# Reading an antibody interface with a WGR domain-containing protein

The target is a WGR domain-containing protein from Gammaproteobacteria, and the sequence here may represent just one domain of it.

Target sequence: MLTWRWENKYRWYEAELCFDLFGDLLLIQRWGGLGNNLMDKKQSLLLIFLSGVAMLFKIDQERKRRKPPYFRV

The binder is an antibody Fv, with its heavy and light chains each numbered sequentially.

Starting design: VH: EVQLVQSGAEVKKPGASVKVSCKASGYTFTKYAVHWVRQAPGQGLEWIGGIDLQYDRIKYRQKFQGRVTMTADTSTSTVYMELSSLRSEDTAVYYCARLGYTYTEDNLSLWLDVWGQGTLVTVSS VL: DVQVTQSPSSLSASVGDRVTITCRSSQSLKNSFGKDMLSWYLHKPGKAPQLLIYEGSTRASGVPDRFSGSGSGTDFTLTISSLQPEDFATYYCMQNLKLPWTFGQGTKVEIK

Predicted structure:
């Protein structure tokens, strides 16, 4: 299980690599604003763990390119 | 005590639909999956599908894809299975079962630990 | 699909007998954590199925110690060391390594 979290001044973003209760490997991405309880999420089914790790690094690059940029916490 | 209590027996005509309920108690409903298994007369057990309430995932056995829908109502801790376009070969006892599991950093194991009492669905002309 | 085959399909036994039932899988049931994704169930007509064994050999809570599971990978055995009157039932193994999850055809244990 891996959970990476990024924040900027206003918002947060999380990505979690985990198994579901069918035994399937999932990438779960969640995001929202700092200071409220609202969040959105999406789930992606993965075949192999290394693809999930590669996606975490891709997400890290994407978060750092945002305006304002996110930083991993 | 963990319990699953199912709705009562149903008699249906071919082409109709049936919706069986499975009310859970004695555990945190949204942290588990519930699966459906049936047994036709003189036959063994057949897995139909399941609903994972922890991760919001649903899976069906392919032969039922397009005819089965599984849903849940968290306010009543109830899972439903609806089977449409019924045929005589769908006559069976339908069971719901909770998925027991071990989920740690170094183990993921799954089994069906608590079963409902069964719901007889009879499909006849 | 992963197929699991039980043997025998039925047997007759007396109270006190030792009973063995085998379950053979078309492929290894080891998951990526090395656990056997095989469980055993007892089923009597008109009653809910009851879990006996999970992970190939772990007895479920409340199940008498006369029930034991053994084997690994592709070959599994359920043993009832001393058959009791309440043990006359149909027994099923189930694999849940790969969808669709599949049961053996069942083994009916009847009174002699």
């Amino acid at each position: 299980m891996l959970t990476w979290r990024w924040e900027n001044k206003y918002r947060w973003y999380e990505a979690e690599l985990c198994f579901d209760l069918f035994g399937d490997l999932l990438l779960i991405q969640r995001w929202g604003g700092l200071g409220n309880n609202l969040m959105d999420k999406k789930q992606s089914l993965l075949l192999i763990f290394l693809s999930g790790v590669a996606m975490l690094f891709k997400i890290d690059q994407e978060r750092k390119r945002r305006k304002p940029p996110y930083f991993r916490v | 005590e963990v319990q699953l209590v199912q709705s009562g027996a149903e008699v249906k005509k071919p082409g109709a639909s049936v919706k069986v309920s499975c009310k859970a108690s004695g555990y945190t409903f949204t942290k588990y999956a519930v699966h459906w298994v049936r047994q036709a007369p003189g036959q063994g057990l057949e897995w139909i599908g399941g609903i994972d309430l922890q991760y919001d995932r649903i899976k069906y056995r392919q032969k039922f894809q397009g005819r089965v829908t599984m849903t849940a109502d968290t306010s009543t801790s109830t899972v439903y299975m609806e089977l449409s376009s019924l045929r005589s070969e769908d006559t069976a006892v339908y069971y719901c079962a909770r998925l027991g599991y071990t989920y740690t950093e170094d183990n993921l194991s799954l089994w069906l630990d608590v079963w409902g009492q069964g719901t007889l669905v009879t499909v006849s002309s | 699909d992963v197929q699991v085959t039980q043997s025998p399909s039925s047997l007759s036994a007396s109270v006190g007998d030792r009973v063995t039932i085998t379950c053979r899988s078309s492929q290894s049931l080891k998951n990526s954590f090395g656990k056997d994704m095989l469980s055993w169930y007892l089923h009597k007509p008109g009653k809910a199925p009851q879990l006996l064994i999970y992970e190939g050999s772990t007895r479920a809570s409340g199940v008498p110690d006369r029930f034991s599971g053994s084997g690994s990978g592709t070959d599994f055995t359920l043993t009832i060391s001393s058959l009791q009157p309440e043990d006359f039932a149909t027994y099923y193994c189930m694999q849940n390594l790969k969808l669709p999850w599949t049961f053996g055809q069942g083994t009916k244990v009847e009174i002699k």

The site centers on a target loop carrying Leu21 and Phe22. The adjoining strands supply hydrophobic Phe19, Leu26 and Ile28, along with acidic Asp20 and Asp24. All structures and changes in binding described here come from computation, and none has been checked by measurement.

Each mutant is made from the running best and compared with it, beginning with the starting design.

## The heavy chain around target Leu21

The first mutant changes both heavy tyrosine 32 and heavy aspartate 52 to tryptophan, and the result is a large predicted loss. Heavy Tyr32 only grazes target Leu21. Heavy Asp52 lies against target Leu21 and Phe22 and hydrogen bonds to the Leu21 backbone, despite the like charge of target Asp20 nearby. The mutant cannot be placed reliably on the target. Crowding at heavy position 52 is plausible, but either mutation could be responsible.

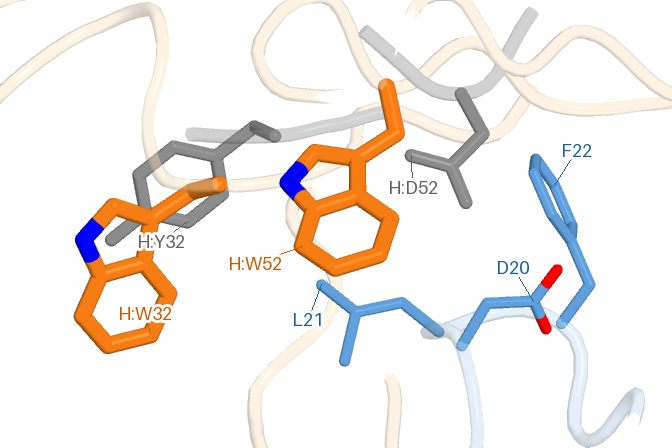
Heavy aspartate 52 and tyrosine 32 to tryptophan, with old side chains in gray, new ones in orange, and target Asp20, Leu21 and Phe22 in blue. Each close-up shows one of several predicted models, with close polar atoms joined by dashes; the text follows the consensus of the predictions, so the two can differ.

Changing heavy tyrosine 101 to valine, in CDR-H3, is predicted to be harmful. Both side chains rest against target Leu21, so the contact survives. The short, branched valine probably covers the leucine less fully than a ring does.

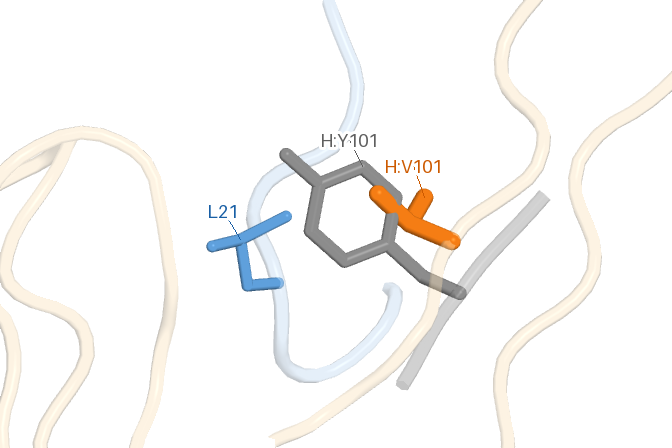
Heavy tyrosine 101 to valine, beside target Leu21.

With heavy tyrosine 55 to isoleucine and heavy isoleucine 58 to methionine, the antibody is predicted to bind more weakly. Heavy Tyr55 spreads across target Asp20, Leu21, Leu26 and Ile28. Isoleucine keeps the backbone hydrogen bond to target Gln43 but no longer reaches either leucine. Heavy residue 58 only brushes target Phe22 in both forms, so the missing ring is the likelier cause, although it is not tested alone.

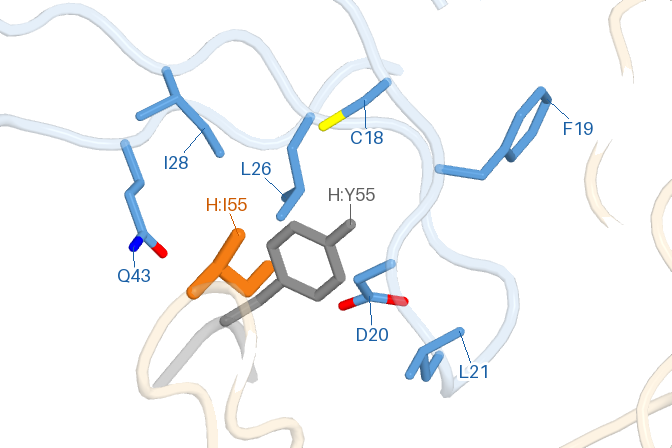
Heavy tyrosine 55 to isoleucine, among target residues including Asp20, Leu21, Leu26, Ile28 and Gln43.

## Target Phe19 and the neighboring loop

Heavy aspartate 52 to proline, together with heavy tyrosine 103 to arginine, is computed to be strongly unfavorable. In the running best, heavy Tyr103 lies on target Met1 and Phe19 and hydrogen bonds to the Phe19 backbone. The mutant thus replaces two residues that bond to the target's main chain, and it yields no dependable model. Proline has no polar side chain and may also distort CDR-H2.

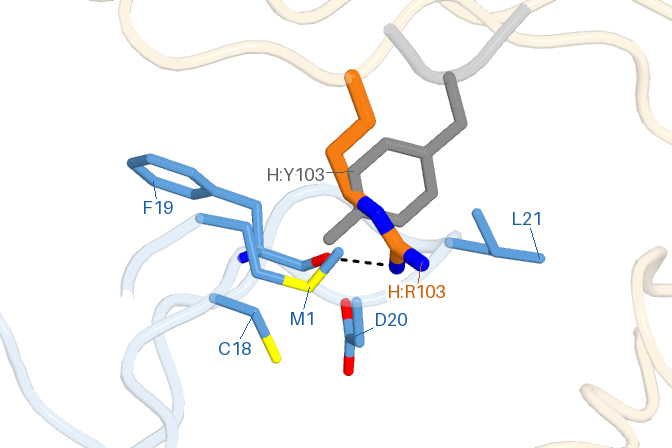
Heavy tyrosine 103 to arginine, near target Met1 and Cys18 through Leu21.

Pairing heavy glycine 50 to phenylalanine with heavy tyrosine 103 to valine brings a large predicted loss. Heavy Gly50 sits just within reach of target Phe22, where there may be no room for another ring, and valine cannot reproduce the hydroxyl or reach of heavy Tyr103. Without a trustworthy model of this complex, both explanations remain inferences.

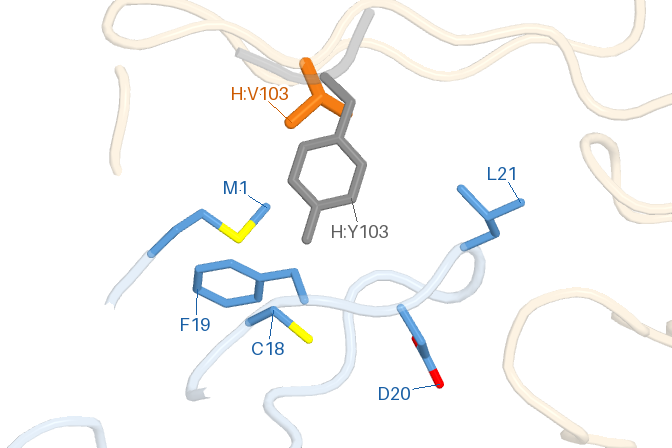
Heavy tyrosine 103 to valine, overlaid on the earlier design's pose, with target Met1 and Cys18 through Leu21.

Combining heavy leucine 110 to threonine with light serine 32 to phenylalanine brings a predicted gain. Heavy residue 110 gives up its packing against target Phe22 and now only skims Leu21. In CDR-L1, the serine has no lasting contact, whereas the phenylalanine meets target Phe19 and, on the helix, Phe49. This aromatic cluster is an appealing explanation, but the two mutations are not separated. Both enter the running best.

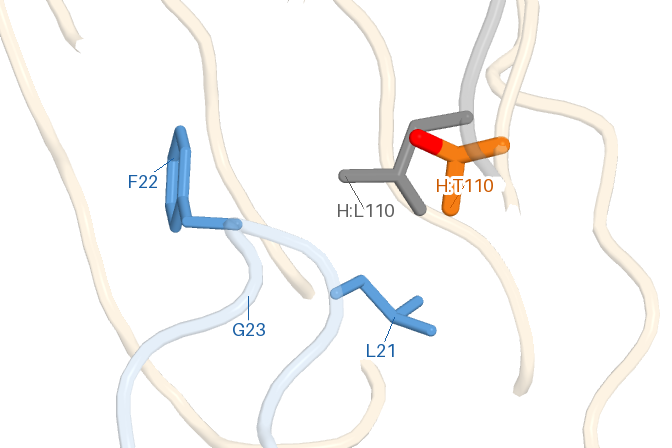
Heavy leucine 110 to threonine, beside target Leu21, Phe22 and Gly23.

## Around target Phe22

Heavy aspartate 52 to glutamate plus light tryptophan 101 to leucine is predicted to be damaging. Glutamate keeps the aspartate's contacts, including its closeness to the negative charge of target Asp20. The smaller light Leu101 loses the tryptophan's contact with target Phe22, although light Leu99 now meets that ring. The effects also spread: heavy Tyr55 leaves target Leu21, heavy Arg57 leaves target Leu26, and heavy Asp56 loses its salt bridge to target Lys41.

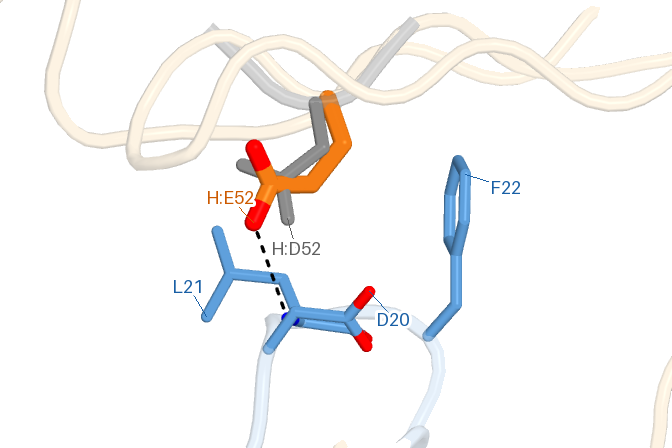
Heavy aspartate 52 to glutamate, with target Asp20, Leu21 and Phe22.

A mutant carrying heavy arginine 57 to phenylalanine and heavy threonine 110 to glutamate is predicted to bind far more weakly. Heavy Arg57 forms salt bridges with target Asp20 and Asp24 while lying against Phe22 and Leu26. No reliable arrangement emerges for the mutant. Removing a positive charge and adding a negative one probably suits this acidic site poorly.

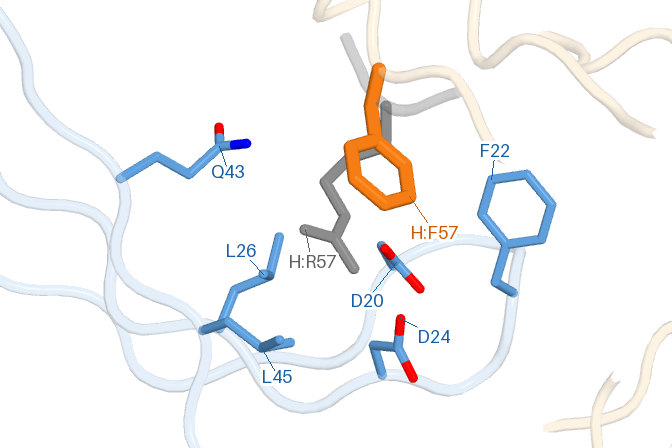
Heavy arginine 57 to phenylalanine, overlaid on the earlier design's pose, with target residues including Asp20, Phe22, Asp24 and Leu26.

On its own, heavy glycine 50 to valine is computed to be highly unfavorable. The glycine makes only marginal contact with target Phe22, yet replacing it leaves no convincing model of the complex. Together with the earlier phenylalanine mutant, this suggests that the position needs to stay small. A residue can matter for the space it leaves open.

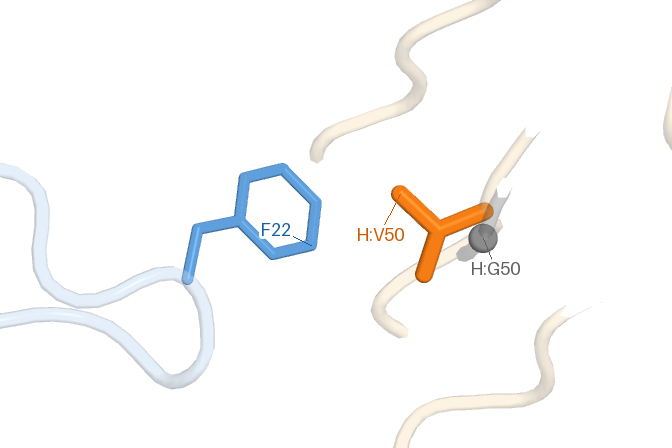
Heavy glycine 50 to valine, next to target Phe22.

## Heavy loops facing target Met1 and Leu21

Changing heavy tyrosines 101 and 103 both to arginine is predicted to be tolerated, with little change either way. Heavy Arg101 still lies against target Leu21, perhaps because its long aliphatic stem offers reach that valine lacks. Heavy Arg103 makes no persistent contact, and heavy Gln54 loses its contact with target Leu21. The contacts do not explain why these losses cost so little, but heavy Tyr103 is evidently replaceable in this combination. The running best keeps both tyrosines.

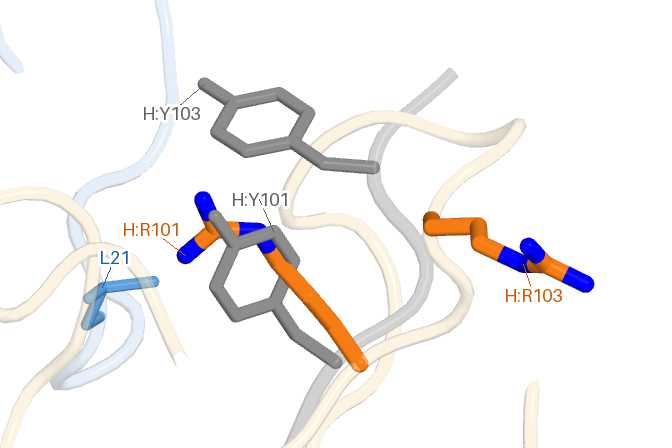
Heavy tyrosines 101 and 103 to arginine, with the old binder overlaid on the new pose, beside target Leu21.

With heavy glutamine 54 to lysine and light leucine 97 to asparagine, the antibody is predicted to bind more tightly. Heavy residue 54 rests on target Leu21 before and after, while light residue 97 has no stable contact in either form. Extra positive charge may complement the acidic site, but no new salt bridge appears, and an indirect effect through CDR-L3 is also possible. Both mutations are carried forward.

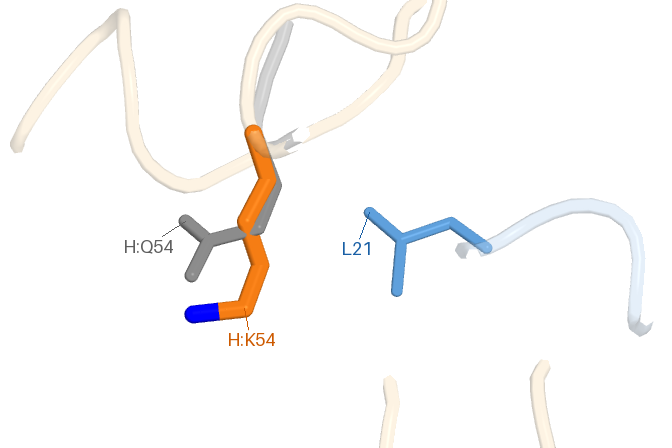
Heavy glutamine 54 to lysine, beside target Leu21.

Heavy isoleucine 58 to methionine, this time with heavy threonine 104 to valine, gives a predicted loss. Heavy residue 58 stays at the fringe of target Phe22, and heavy residue 104 loses a faint contact with target Met1. Such small differences do not readily explain the outcome. Both mutants containing heavy Met58 fare worse, but each has a second mutation.

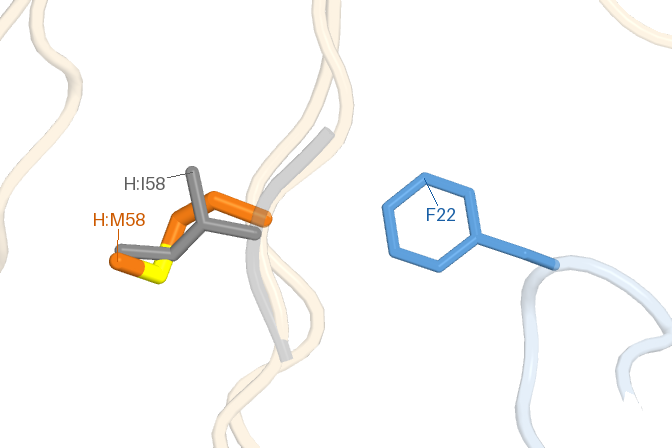
Heavy isoleucine 58 to methionine, near target Phe22.

## The target loop and its flanking strands

Together, heavy lysine 59 to isoleucine and light phenylalanine 32 to valine are predicted to be harmless, though without benefit. Heavy Ile59 keeps contact with target Phe22 but cannot form the salt bridge to Asp24. Light Val32 reaches target Phe19 but not Phe49. Meanwhile, heavy Arg57 settles more closely against both target aspartates, which may compensate. The running best is unchanged.

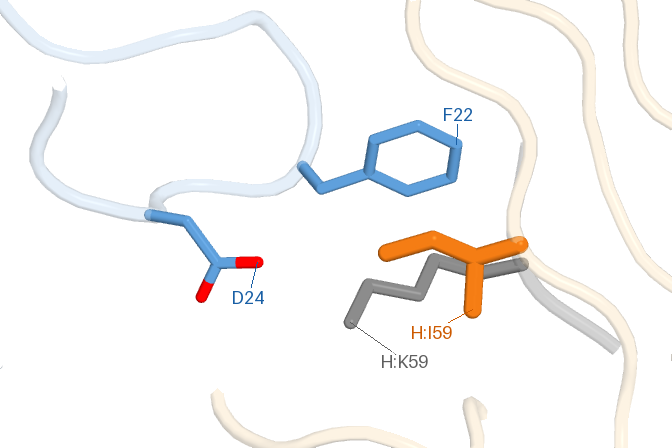
Heavy lysine 59 to isoleucine, with target Phe22 and Asp24.

Returning heavy lysine 54 to glutamine while changing heavy leucine 99 to aspartate is computed to be unfavorable. The glutamine still contacts target Leu21, but heavy Asp99 hardly reaches it. A carboxylate is a poor partner for a leucine and is costly to remove from water. The loss could reflect that mismatch, the removal of the lysine's charge, or both.

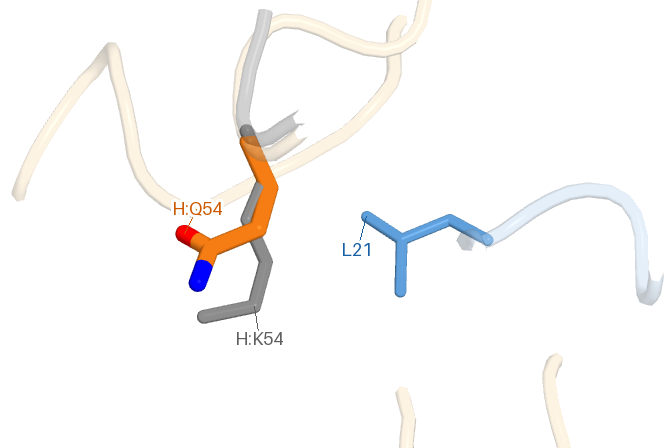
Heavy lysine 54 to glutamine, beside target Leu21.

The single mutation of light leucine 99 to threonine is predicted to be helpful, and it joins the running best. The leucine lies against target Phe22, whereas the threonine only grazes it, and heavy Arg57 also loses contact with target Leu26. Reduced packing does not account for a predicted gain. A smaller, more polar side chain may relieve crowding or better suit CDR-L3.

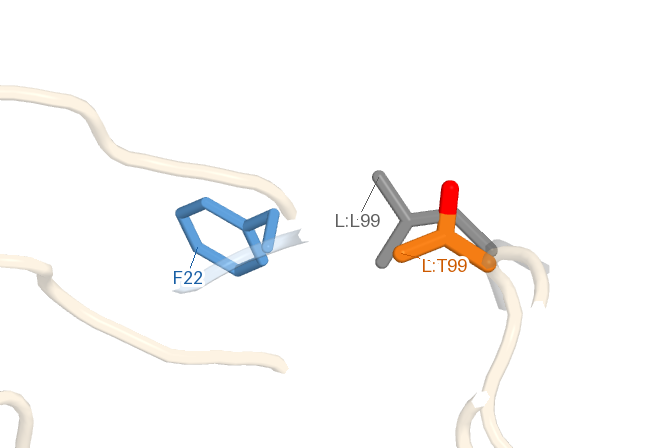
Light leucine 99 to threonine, next to target Phe22.

Heavy arginine 57 to leucine produces a large predicted loss. Leucine makes contact with target Asp20 and Leu26, but the arginine's salt bridges to Asp20 and Asp24 disappear, as does its contact with Phe22. Heavy Lys59 picks up a bridge to target Asp20 and light Thr99 closes on target Phe22, without making up the difference. This mutant isolates heavy Arg57 and suggests that hydrophobic packing cannot substitute for its charge pairing.

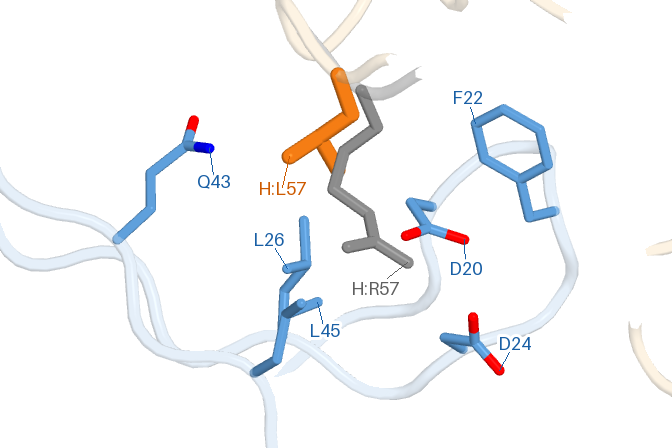
Heavy arginine 57 to leucine, among target residues including Asp20, Phe22, Asp24 and Leu26.

Heavy tyrosine 103 to phenylalanine, combined with light phenylalanine 32 to tyrosine, is predicted to be damaging. Lacking the hydroxyl, heavy Phe103 loses the hydrogen bond to the target Phe19 backbone and the packing against Phe19 and Leu21, keeping only Met1. Light Tyr32 retains target Phe19 but loses Phe49, while heavy Arg57 gains packing against target Asp24 and Leu26. Earlier mutants tolerate similar losses at each mutated position, so the cost may come from weakening both sides of target Phe19 at once.

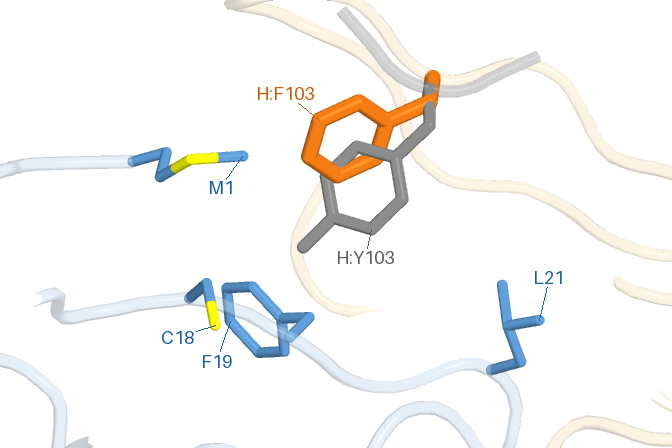
Heavy tyrosine 103 to phenylalanine, with target Met1, Cys18, Phe19 and Leu21.

## The interface as a whole

The best design of the series differs from the start by heavy glutamine 54 to lysine, heavy leucine 110 to threonine, light serine 32 to phenylalanine, light leucine 97 to asparagine and light leucine 99 to threonine. It is predicted to bind far more tightly than the starting design, and its interface is modelled with confidence.

Final design: VH: EVQLVQSGAEVKKPGASVKVSCKASGYTFTKYAVHWVRQAPGQGLEWIGGIDLKYDRIKYRQKFQGRVTMTADTSTSTVYMELSSLRSEDTAVYYCARLGYTYTEDNLSTWLDVWGQGTLVTVSS VL: DVQVTQSPSSLSASVGDRVTITCRSSQSLKNFFGKDMLSWYLHKPGKAPQLLIYEGSTRASGVPDRFSGSGSGTDFTLTISSLQPEDFATYYCMQNNKTPWTFGQGTKVEIK

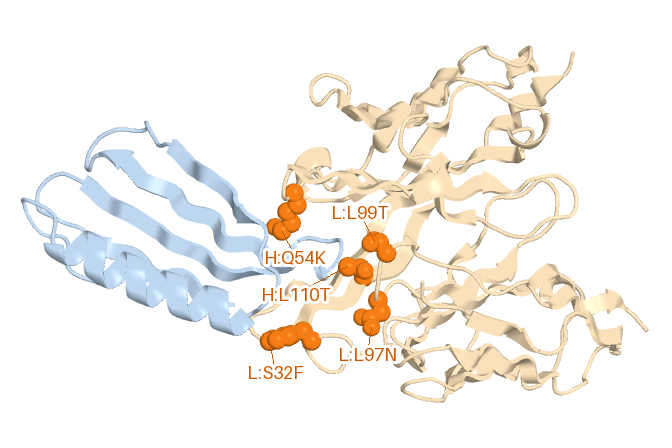
The final complex, with the target in pale blue, the binder in pale orange, and side chains that differ from the start as orange spheres.

The predictions favor a binder that surrounds the target's hydrophobic loop and brings positive charge to the aspartates beside it. The clearest preferences are arginine at heavy 57, bridging target Asp20 and Asp24, and glycine at heavy 50, beside target Phe22. Heavy His35 and light Trp101 also line Phe22, while heavy Asp52 bonds to the loop's backbone. Target Leu21 is best covered by rings or long aliphatic segments, as supplied by heavy Lys54, Tyr55, Leu99 and Tyr101. Around target Phe19, the favored arrangement includes heavy Tyr103 and light Phe32, though each can be replaced in some combinations.

The predictions argue against bulk at heavy 50, hydrophobic replacements for heavy Arg57, and a short side chain at heavy 101. Paired mutations add more tentative warnings against replacing heavy Asp52, shrinking heavy Tyr55 or light Trp101, and placing acids at heavy 99 or 110. At light 99, they favor the smaller, polar threonine over leucine, even though it makes less contact with the target.